Fitting a nanobody to a Selenomonas immunity protein

One glutamate stands out on the helical surface of the Immunity protein 40 domain-containing protein from Selenomonas. In the starting model, a nanobody surrounds this acidic side chain with aromatic rings and meets its charge with an arginine. Around it, the target offers a mix of charged residues and small nonpolar patches.

The target sequence: MKKIEIPSDMMKIAISLKSFGIDGCAWRARDALAVISYLSEQNAVILGGDVYKIMGNQIGTAYAGWHYDPITTKSARENIRVGEEKAVAYIRHFLQRNGDDFIYAIVFQVFINDFCLETGY

The starting nanobody: QWQLVESGGGLVQAGGSLRLSCTASGFTAFILREGWYRQTAGNEREWVAFIDLNGIPLYADSVKGRFTISRDNAKNTVYLQMNSLKPEDTAVYYCATRLWYNDRLYDYWGQGTPVTVSS

Computed backbone of the complex, before any changes:
């Protein structure tokens, strides 16, 4: 099975969500865009994400996020492209409207051919 | 309107080196990534290496340790230094850029530069 690992350089700049009680991590806008681009090139479909706010030493929910439901009549390649496009649009719009005090957790799913074999974070 | 021009391909013996160049012109767009793909006869294009929007280079497993991608922002040029070349690296190499413009993603491709590695 193909396994997507996010490169160490991208993980080094991730922000842990454990202080908020979540087992996972998130990235600031430009870093999140780089992660999304990498995942899409590795044949993952971006299913959505959740937005958190940095408040000094603490992390809170921004009560914001986006999602993409893959369309079964589309190819894996087209679903990957649409998922990436939605994610980029959301993050760039959110950044422009709200500023850079936010981080983005990314939810994605791996395709091999036209059949999904695993879901990752 | 946007153009990518590759150069630097050619014939080289196994174990040799080549440096590919890709120069972009006409751009005022947000670049998500730029890099190199290659295509052998009868196969789909495969990813080789790219530089993300933060300048971090990433490589396919088949070329890690042998190829190095870099960017010269003043020249608007991306380079692929290919060392320790093998016959299986023989392919047409394409420069490619993914752009964000007018709320859409666009892919732009160069014309391709052939690389032949003889045994």
């Amino acid at each position: 099975m193909k396994k997507i690992e996010i490169p160490s350089d991208m993980m080094k700049i991730a922000i842990s969500l454990k202080s908020f009680g979540i087992d996972g991590c998130a990235w600031r806008a430009r870093d999140a865009l780089a992660v999304i681009s990498y995942l899409s090139e590795q044949n993952a479909v971006i299913l959505g994400g959740d937005v958190y706010k940095i408040m000094g030493n603490q992390i809170g929910t921004a009560y914001a996020g986006w999602h993409y439901d893959p369309i079964t009549t589309k190819s894996a390649r087209e679903n990957i492209r649409v998922g990436e496009e939605k994610a980029v649009a959301y993050i760039r719009h959110f950044l422009q409207r709200n500023g850079d005090d936010f981080i983005y957790a990314i939810v994605f799913q791996v395709f091999i051919n036209d059949f999904c074999l695993e879901t990752g974070y | 309107q946007w153009q990518l021009v590759e150069s630097g391909g050619g014939l080289v013996q196994a174990g040799g080196s080549l440096r590919l160049s890709c120069t972009a012109s006409g751009f005022t767009a947000f670049i998500l990534r730029e890099g190199w793909y290659r295509q052998t006869a009868g196969n789909e294009r495969e990813w080789v290496a790219f530089i993300d929007l933060n300048g971090i280079p990433l490589y396919a497993d088949s070329v890690k340790g042998r190829f190095t991608i870099s960017r010269d922002n003043a020249k608007n040029t991306v380079y692929l230094q290919m060392n320790s070349l093998k016959p299986e690296d023989t392919a047409v190499y394409y420069c490619a850029t993914r752009l964000w413009y007018n709320d859409r993603l666009y892919d732009y491709w160069g014309q391709g530069t052939p690389v032949t590695v003889s045994s």

Each design below makes one substitution in the parent, the best nanobody so far. All structures and binding effects here come from computation, not experiment. Residues are numbered sequentially along each chain, and CDR1, CDR2 and CDR3 are the nanobody's binding loops.

What happens on changing phenylalanine 50 to aspartate in CDR2? Result: predicted affinity falls sharply. The parent's ring rests against target Tyr38 and Glu41, while the variant cannot be placed on the target with confidence. Aspartate removes the aromatic surface and would put a negative charge beside Glu41, and both changes probably hurt.

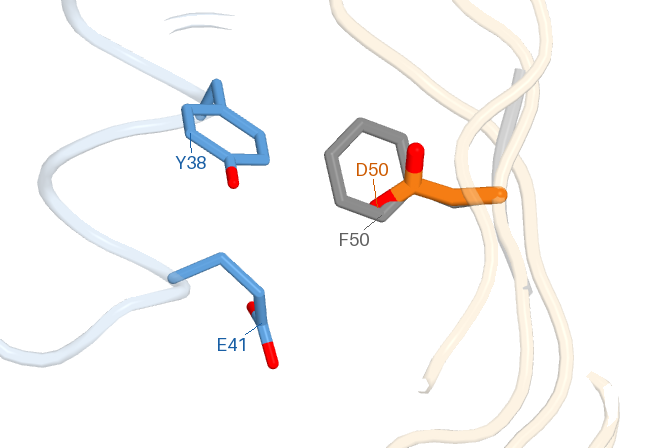
Phenylalanine 50 to aspartate, overlaid on the parent's pose, with the old side chain in gray, the new one in orange, and target Tyr38 and Glu41 in blue. Dashes in these pictures mark polar contacts in a single prediction; only those that persist from model to model count as bonds in the text.

How does arginine 104 to tyrosine, in CDR3, fare? Result: the design ranks far worse than the parent. Arg104 only grazes target Glu85, yet with tyrosine no reliable binding pose emerges. So light a contact hardly explains the drop, though a positive charge near that glutamate may be useful.

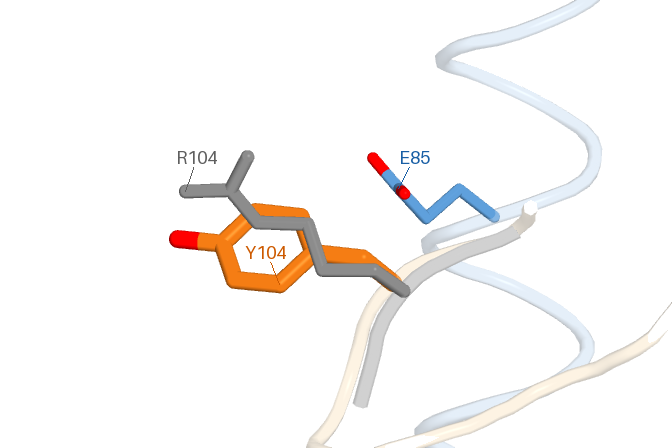
Arginine 104 to tyrosine, shown with target Glu85.

What about the neighboring substitution, aspartate 103 to threonine? Result: it scores far below the parent. Asp103 makes only marginal contact with target Glu85, and the variant's placement is uncertain. The contacts leave this unexplained; one possibility is that aspartate helps CDR3 hold its shape.

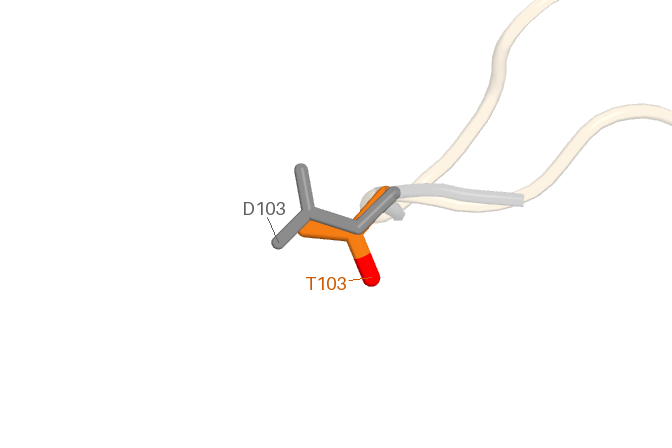
Aspartate 103 to threonine, overlaid on the parent's pose, with no target residue near enough to draw.

In CDR1, what does arginine 33 to glycine do? Result: it is predicted to weaken binding greatly. Arg33 hydrogen bonds to target Ser37 and forms salt bridges, close pairings of opposite charges, with target Glu41 and Glu84. Glycine has no side chain to do any of this, which likely explains why no convincing complex appears.

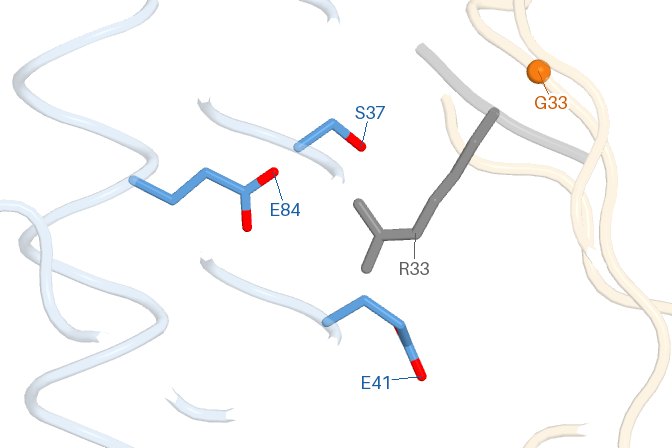
Arginine 33 to glycine, overlaid on the parent's pose beside target Ser37, Glu41 and Glu84.

How does CDR2 respond to leucine 53 to tryptophan? Result: this is a much poorer predicted binder. Leu53 nestles against target Arg30, Leu33 and Ala34, and its backbone hydrogen bonds to that arginine. The variant has no dependable pose, suggesting that tryptophan's broad, rigid rings cannot sit where leucine does.

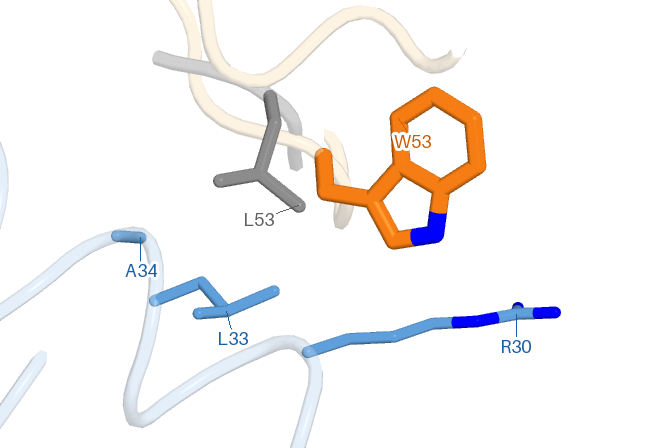
Leucine 53 to tryptophan, with target Arg30, Leu33 and Ala34.

What follows from leucine 105 to asparagine in CDR3? Result: predicted affinity falls steeply. Leu105 lies against target Glu84 and Glu85 while its backbone hydrogen bonds to target Arg81 and Glu85. Asparagine is similar in size but polar, and the variant's binding mode is unresolved. Leucine's fit may be what positions the backbone for those bonds.

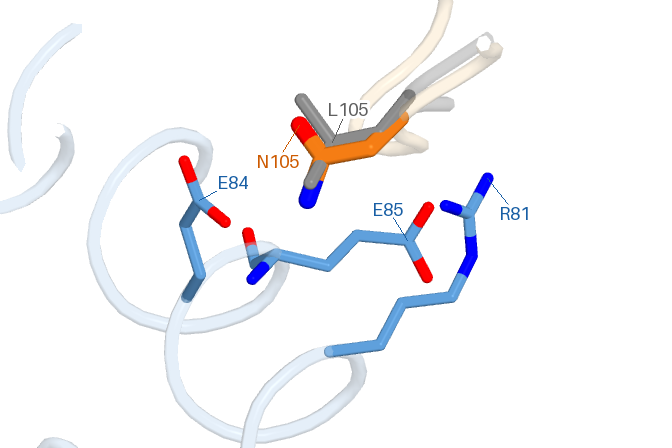
Leucine 105 to asparagine, overlaid on the parent's pose near target Arg81, Glu84 and Glu85.

Back in CDR1, how does arginine 33 to asparagine compare? Result: it ranks far below the parent. Asparagine can form hydrogen bonds, but it is short and neutral, and the model finds no trustworthy arrangement. As with glycine, the likely loss is the reach and charge that link target Ser37, Glu41 and Glu84.

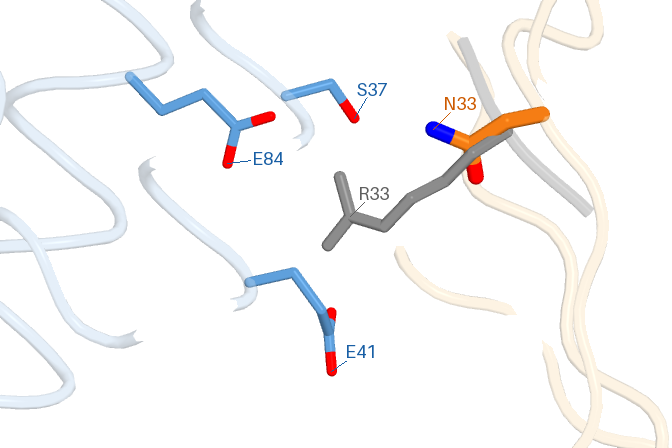
Arginine 33 to asparagine, overlaid on the parent's pose with target Ser37, Glu41 and Glu84.

One position earlier, what is the effect of leucine 32 to tyrosine? Result: the design is a far poorer predicted binder. Leu32 makes a nonpolar contact with target Val88, whereas the tyrosine variant lacks a clear pose. A longer ring with a polar tip may fit this small patch badly.

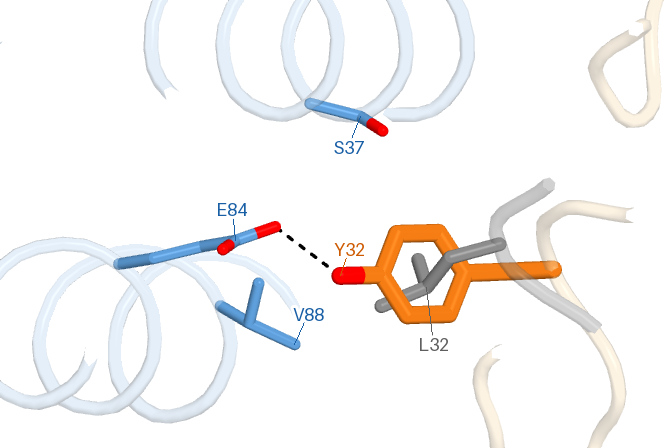
Leucine 32 to tyrosine, with target Ser37, Glu84 and Val88.

And leucine 32 to glycine? Result: it also scores far below the parent. Nothing remains of the side chain that met target Val88, and the complex is again uncertain. Together, these substitutions suggest that the spot suits a medium-sized nonpolar residue.

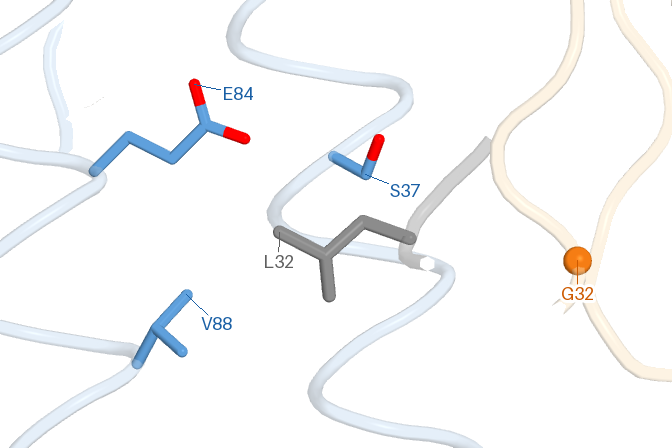
Leucine 32 to glycine, overlaid on the parent's pose near target Ser37, Glu84 and Val88.

What does arginine 104 to leucine do in CDR3? Result: predicted affinity falls a long way. The parent's faint contact with target Glu85 gives way to a model with no settled placement. Leucine and tyrosine differ in shape but are both neutral, which hints that the charge matters.

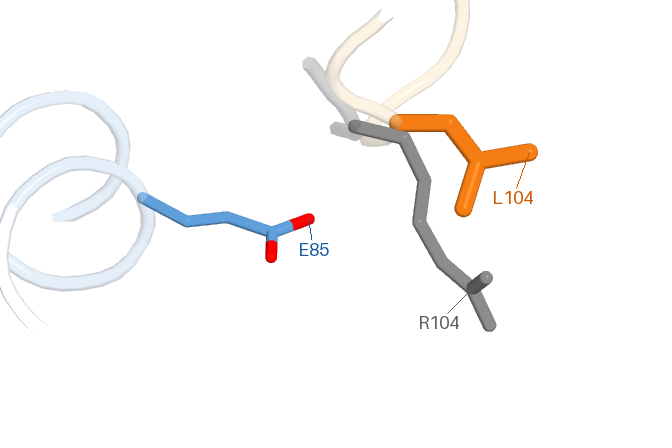
Arginine 104 to leucine, beside target Glu85.

How does asparagine 54 to tyrosine, in CDR2, turn out? Result: the design ranks much worse. Asn54 hydrogen bonds to the backbone of target Arg30 and to target Asp31. Tyrosine is probably too large to reproduce this close polar fit, and the variant cannot be reliably positioned.

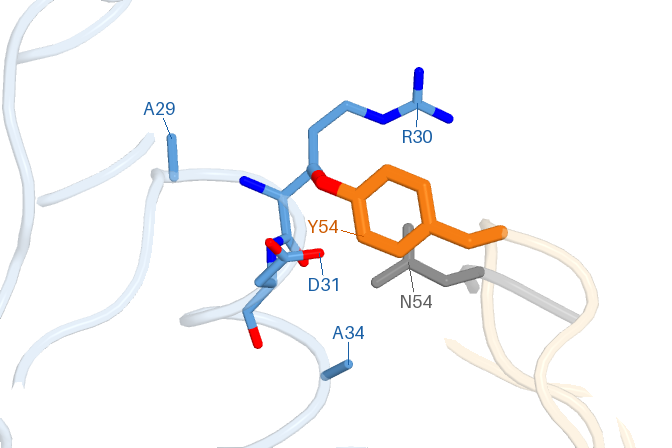
Asparagine 54 to tyrosine, with target Ala29, Arg30, Asp31 and Ala34.

What comes of phenylalanine 30 to aspartate in CDR1? Result: predicted affinity rises, and this design becomes the parent. Phe30 leans on target Leu33 and Arg92. Aspartate gives up the leucine contact but stays against Arg92 and adds a salt bridge to it. Nearby, nanobody Arg33 gains a hydrogen bond to the backbone of target Ser37 and loses its salt bridge to Glu84. The new charge pair plausibly outweighs the losses: unlike at position 50, aspartate here faces a positive partner.

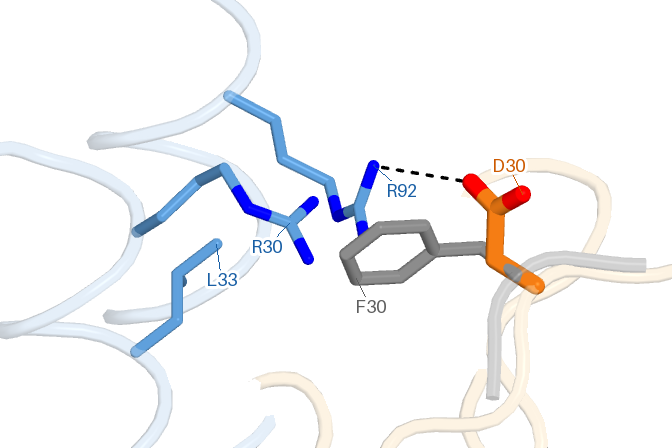
Phenylalanine 30 to aspartate, with target Arg30, Leu33 and Arg92.

With Asp30 carried forward, what does aspartate 103 to glycine do? Result: it scores far below the new parent. Asp103 brushes target Glu85 and His93, while glycine keeps no consistent contact. Elsewhere, nanobody Glu44 loses a salt bridge to target Arg77, and nanobody Trp47 and Leu53 lose contact with target Glu41 and Ala34, respectively. These scattered losses suggest that altering this part of CDR3 shifts how the whole nanobody sits.

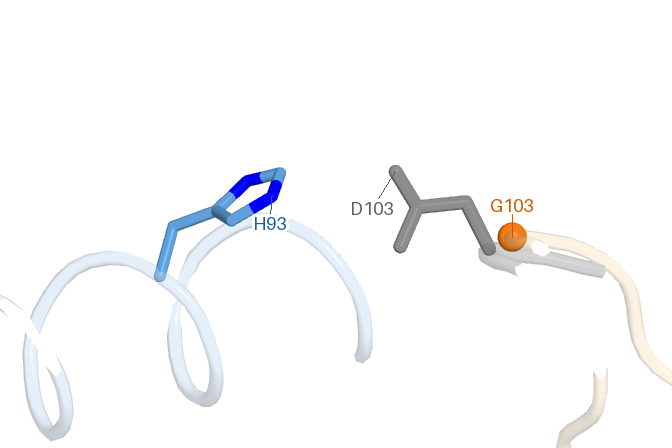
Aspartate 103 to glycine, shown with target His93.

How does arginine 33 to glycine behave in this parent? Result: it is again predicted to weaken binding greatly. Here Arg33 hydrogen bonds to the side chain and backbone of target Ser37, and lies against Glu41 in a salt bridge. Without it, no credible pose emerges, so the arginine seems important even when it is not paired with target Glu84.

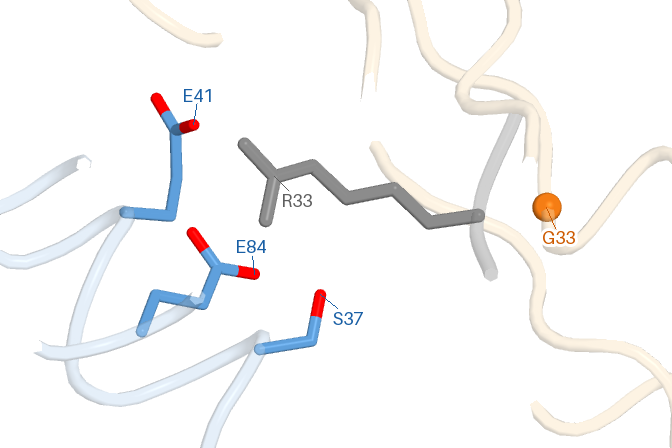
Arginine 33 to glycine, overlaid on this parent's pose with target Ser37, Glu41 and Glu84.

What about arginine 104 to isoleucine in CDR3? Result: the design is a much poorer predicted binder. In this parent, Arg104 forms a salt bridge with target Glu85. Isoleucine merely skims that glutamate, and nanobody Leu53 loses contact with target Ala34. Loss of positive charge is an explanation that fits tyrosine, leucine and isoleucine alike.

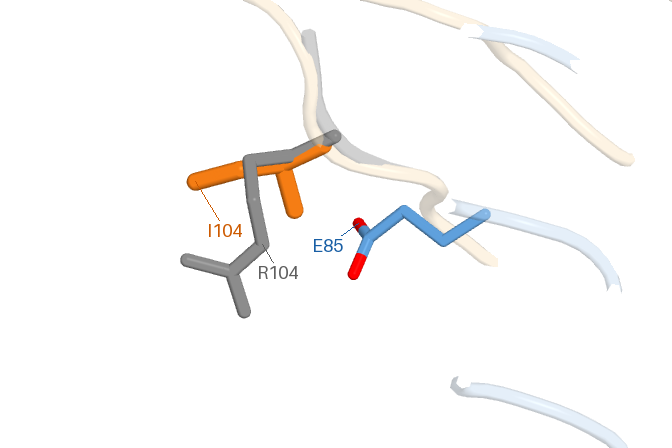
Arginine 104 to isoleucine, beside target Glu85.

Elsewhere in CDR3, what is the effect of leucine 99 to valine? Result: it ranks far better and becomes the parent. Neither residue contacts the target steadily. Nanobody Arg33 regains its salt bridge to target Glu84 and settles against Ser37, though it loses the hydrogen bond to that serine's backbone. Nanobody Asn54 also loses its bond to target Asp31. These trades do not clearly explain so large a gain, but the smaller valine, branched close to the backbone, may help indirectly by adjusting how the loops sit.

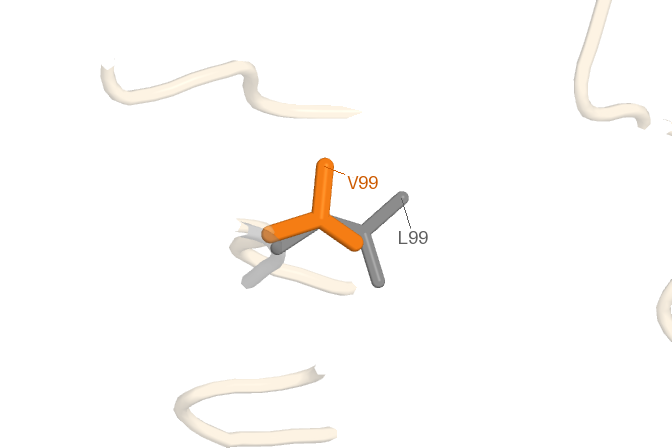
Leucine 99 to valine, with no target residue close enough to draw.

With Asp30 and Val99 in place, how does leucine 105 to tyrosine fare? Result: predicted affinity falls sharply. Leu105 fits against target Arg81, Glu84 and Glu85, with its backbone bonds to Arg81 and Glu85 intact, whereas the variant has no well-defined pose. Tyrosine may be too bulky here, as asparagine may be too polar.

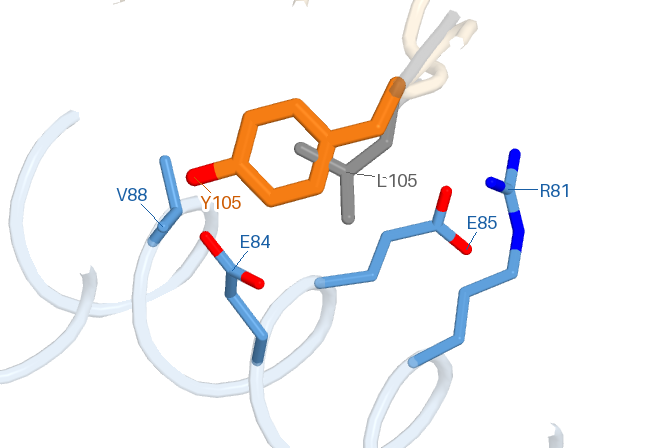
Leucine 105 to tyrosine, overlaid on the parent's pose with target Arg81, Glu84, Glu85 and Val88.

The best design overall combines phenylalanine 30 to aspartate with leucine 99 to valine. It ranks far better than the starting nanobody, and its interface is modelled with confidence.

Its sequence: QWQLVESGGGLVQAGGSLRLSCTASGFTADILREGWYRQTAGNEREWVAFIDLNGIPLYADSVKGRFTISRDNAKNTVYLQMNSLKPEDTAVYYCATRVWYNDRLYDYWGQGTPVTVSS

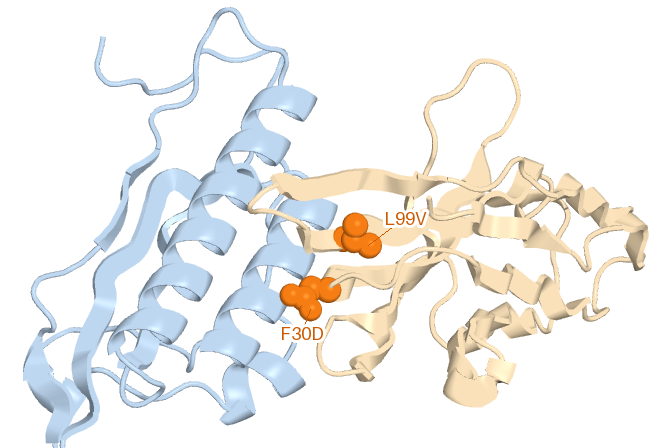
The final complex, with the target in pale blue, the nanobody in pale orange, and the substituted side chains Asp30 and Val99 as orange spheres.

For this target, the predictions favor a binder that matches the local charges. Arginine at nanobody position 33 reaches target Ser37, Glu41 and Glu84, arginine at 104 pairs with target Glu85, and aspartate at 30 pairs with target Arg92. Small polar residues suit positions 54 and 103, where asparagine and aspartate hydrogen bond to target Arg30 and His93, respectively, in the final model.

The predictions also favor closely fitted nonpolar side chains: phenylalanine at 50 against target Tyr38 and Glu41, leucines at 32, 53 and 105, and valine at 99 away from direct contact. The nanobody's framework residues Tyr37 and Trp47, along with its Leu58, Arg98, Trp100 and Asp107, carry further contacts, though no substitution tests them. The changes to avoid are removing the positive charge at 33 or 104, putting an acid at 50, placing large aromatics at 32, 53, 54 or 105, swapping Leu32 for glycine or Leu105 for asparagine, and replacing Asp103 with threonine or glycine.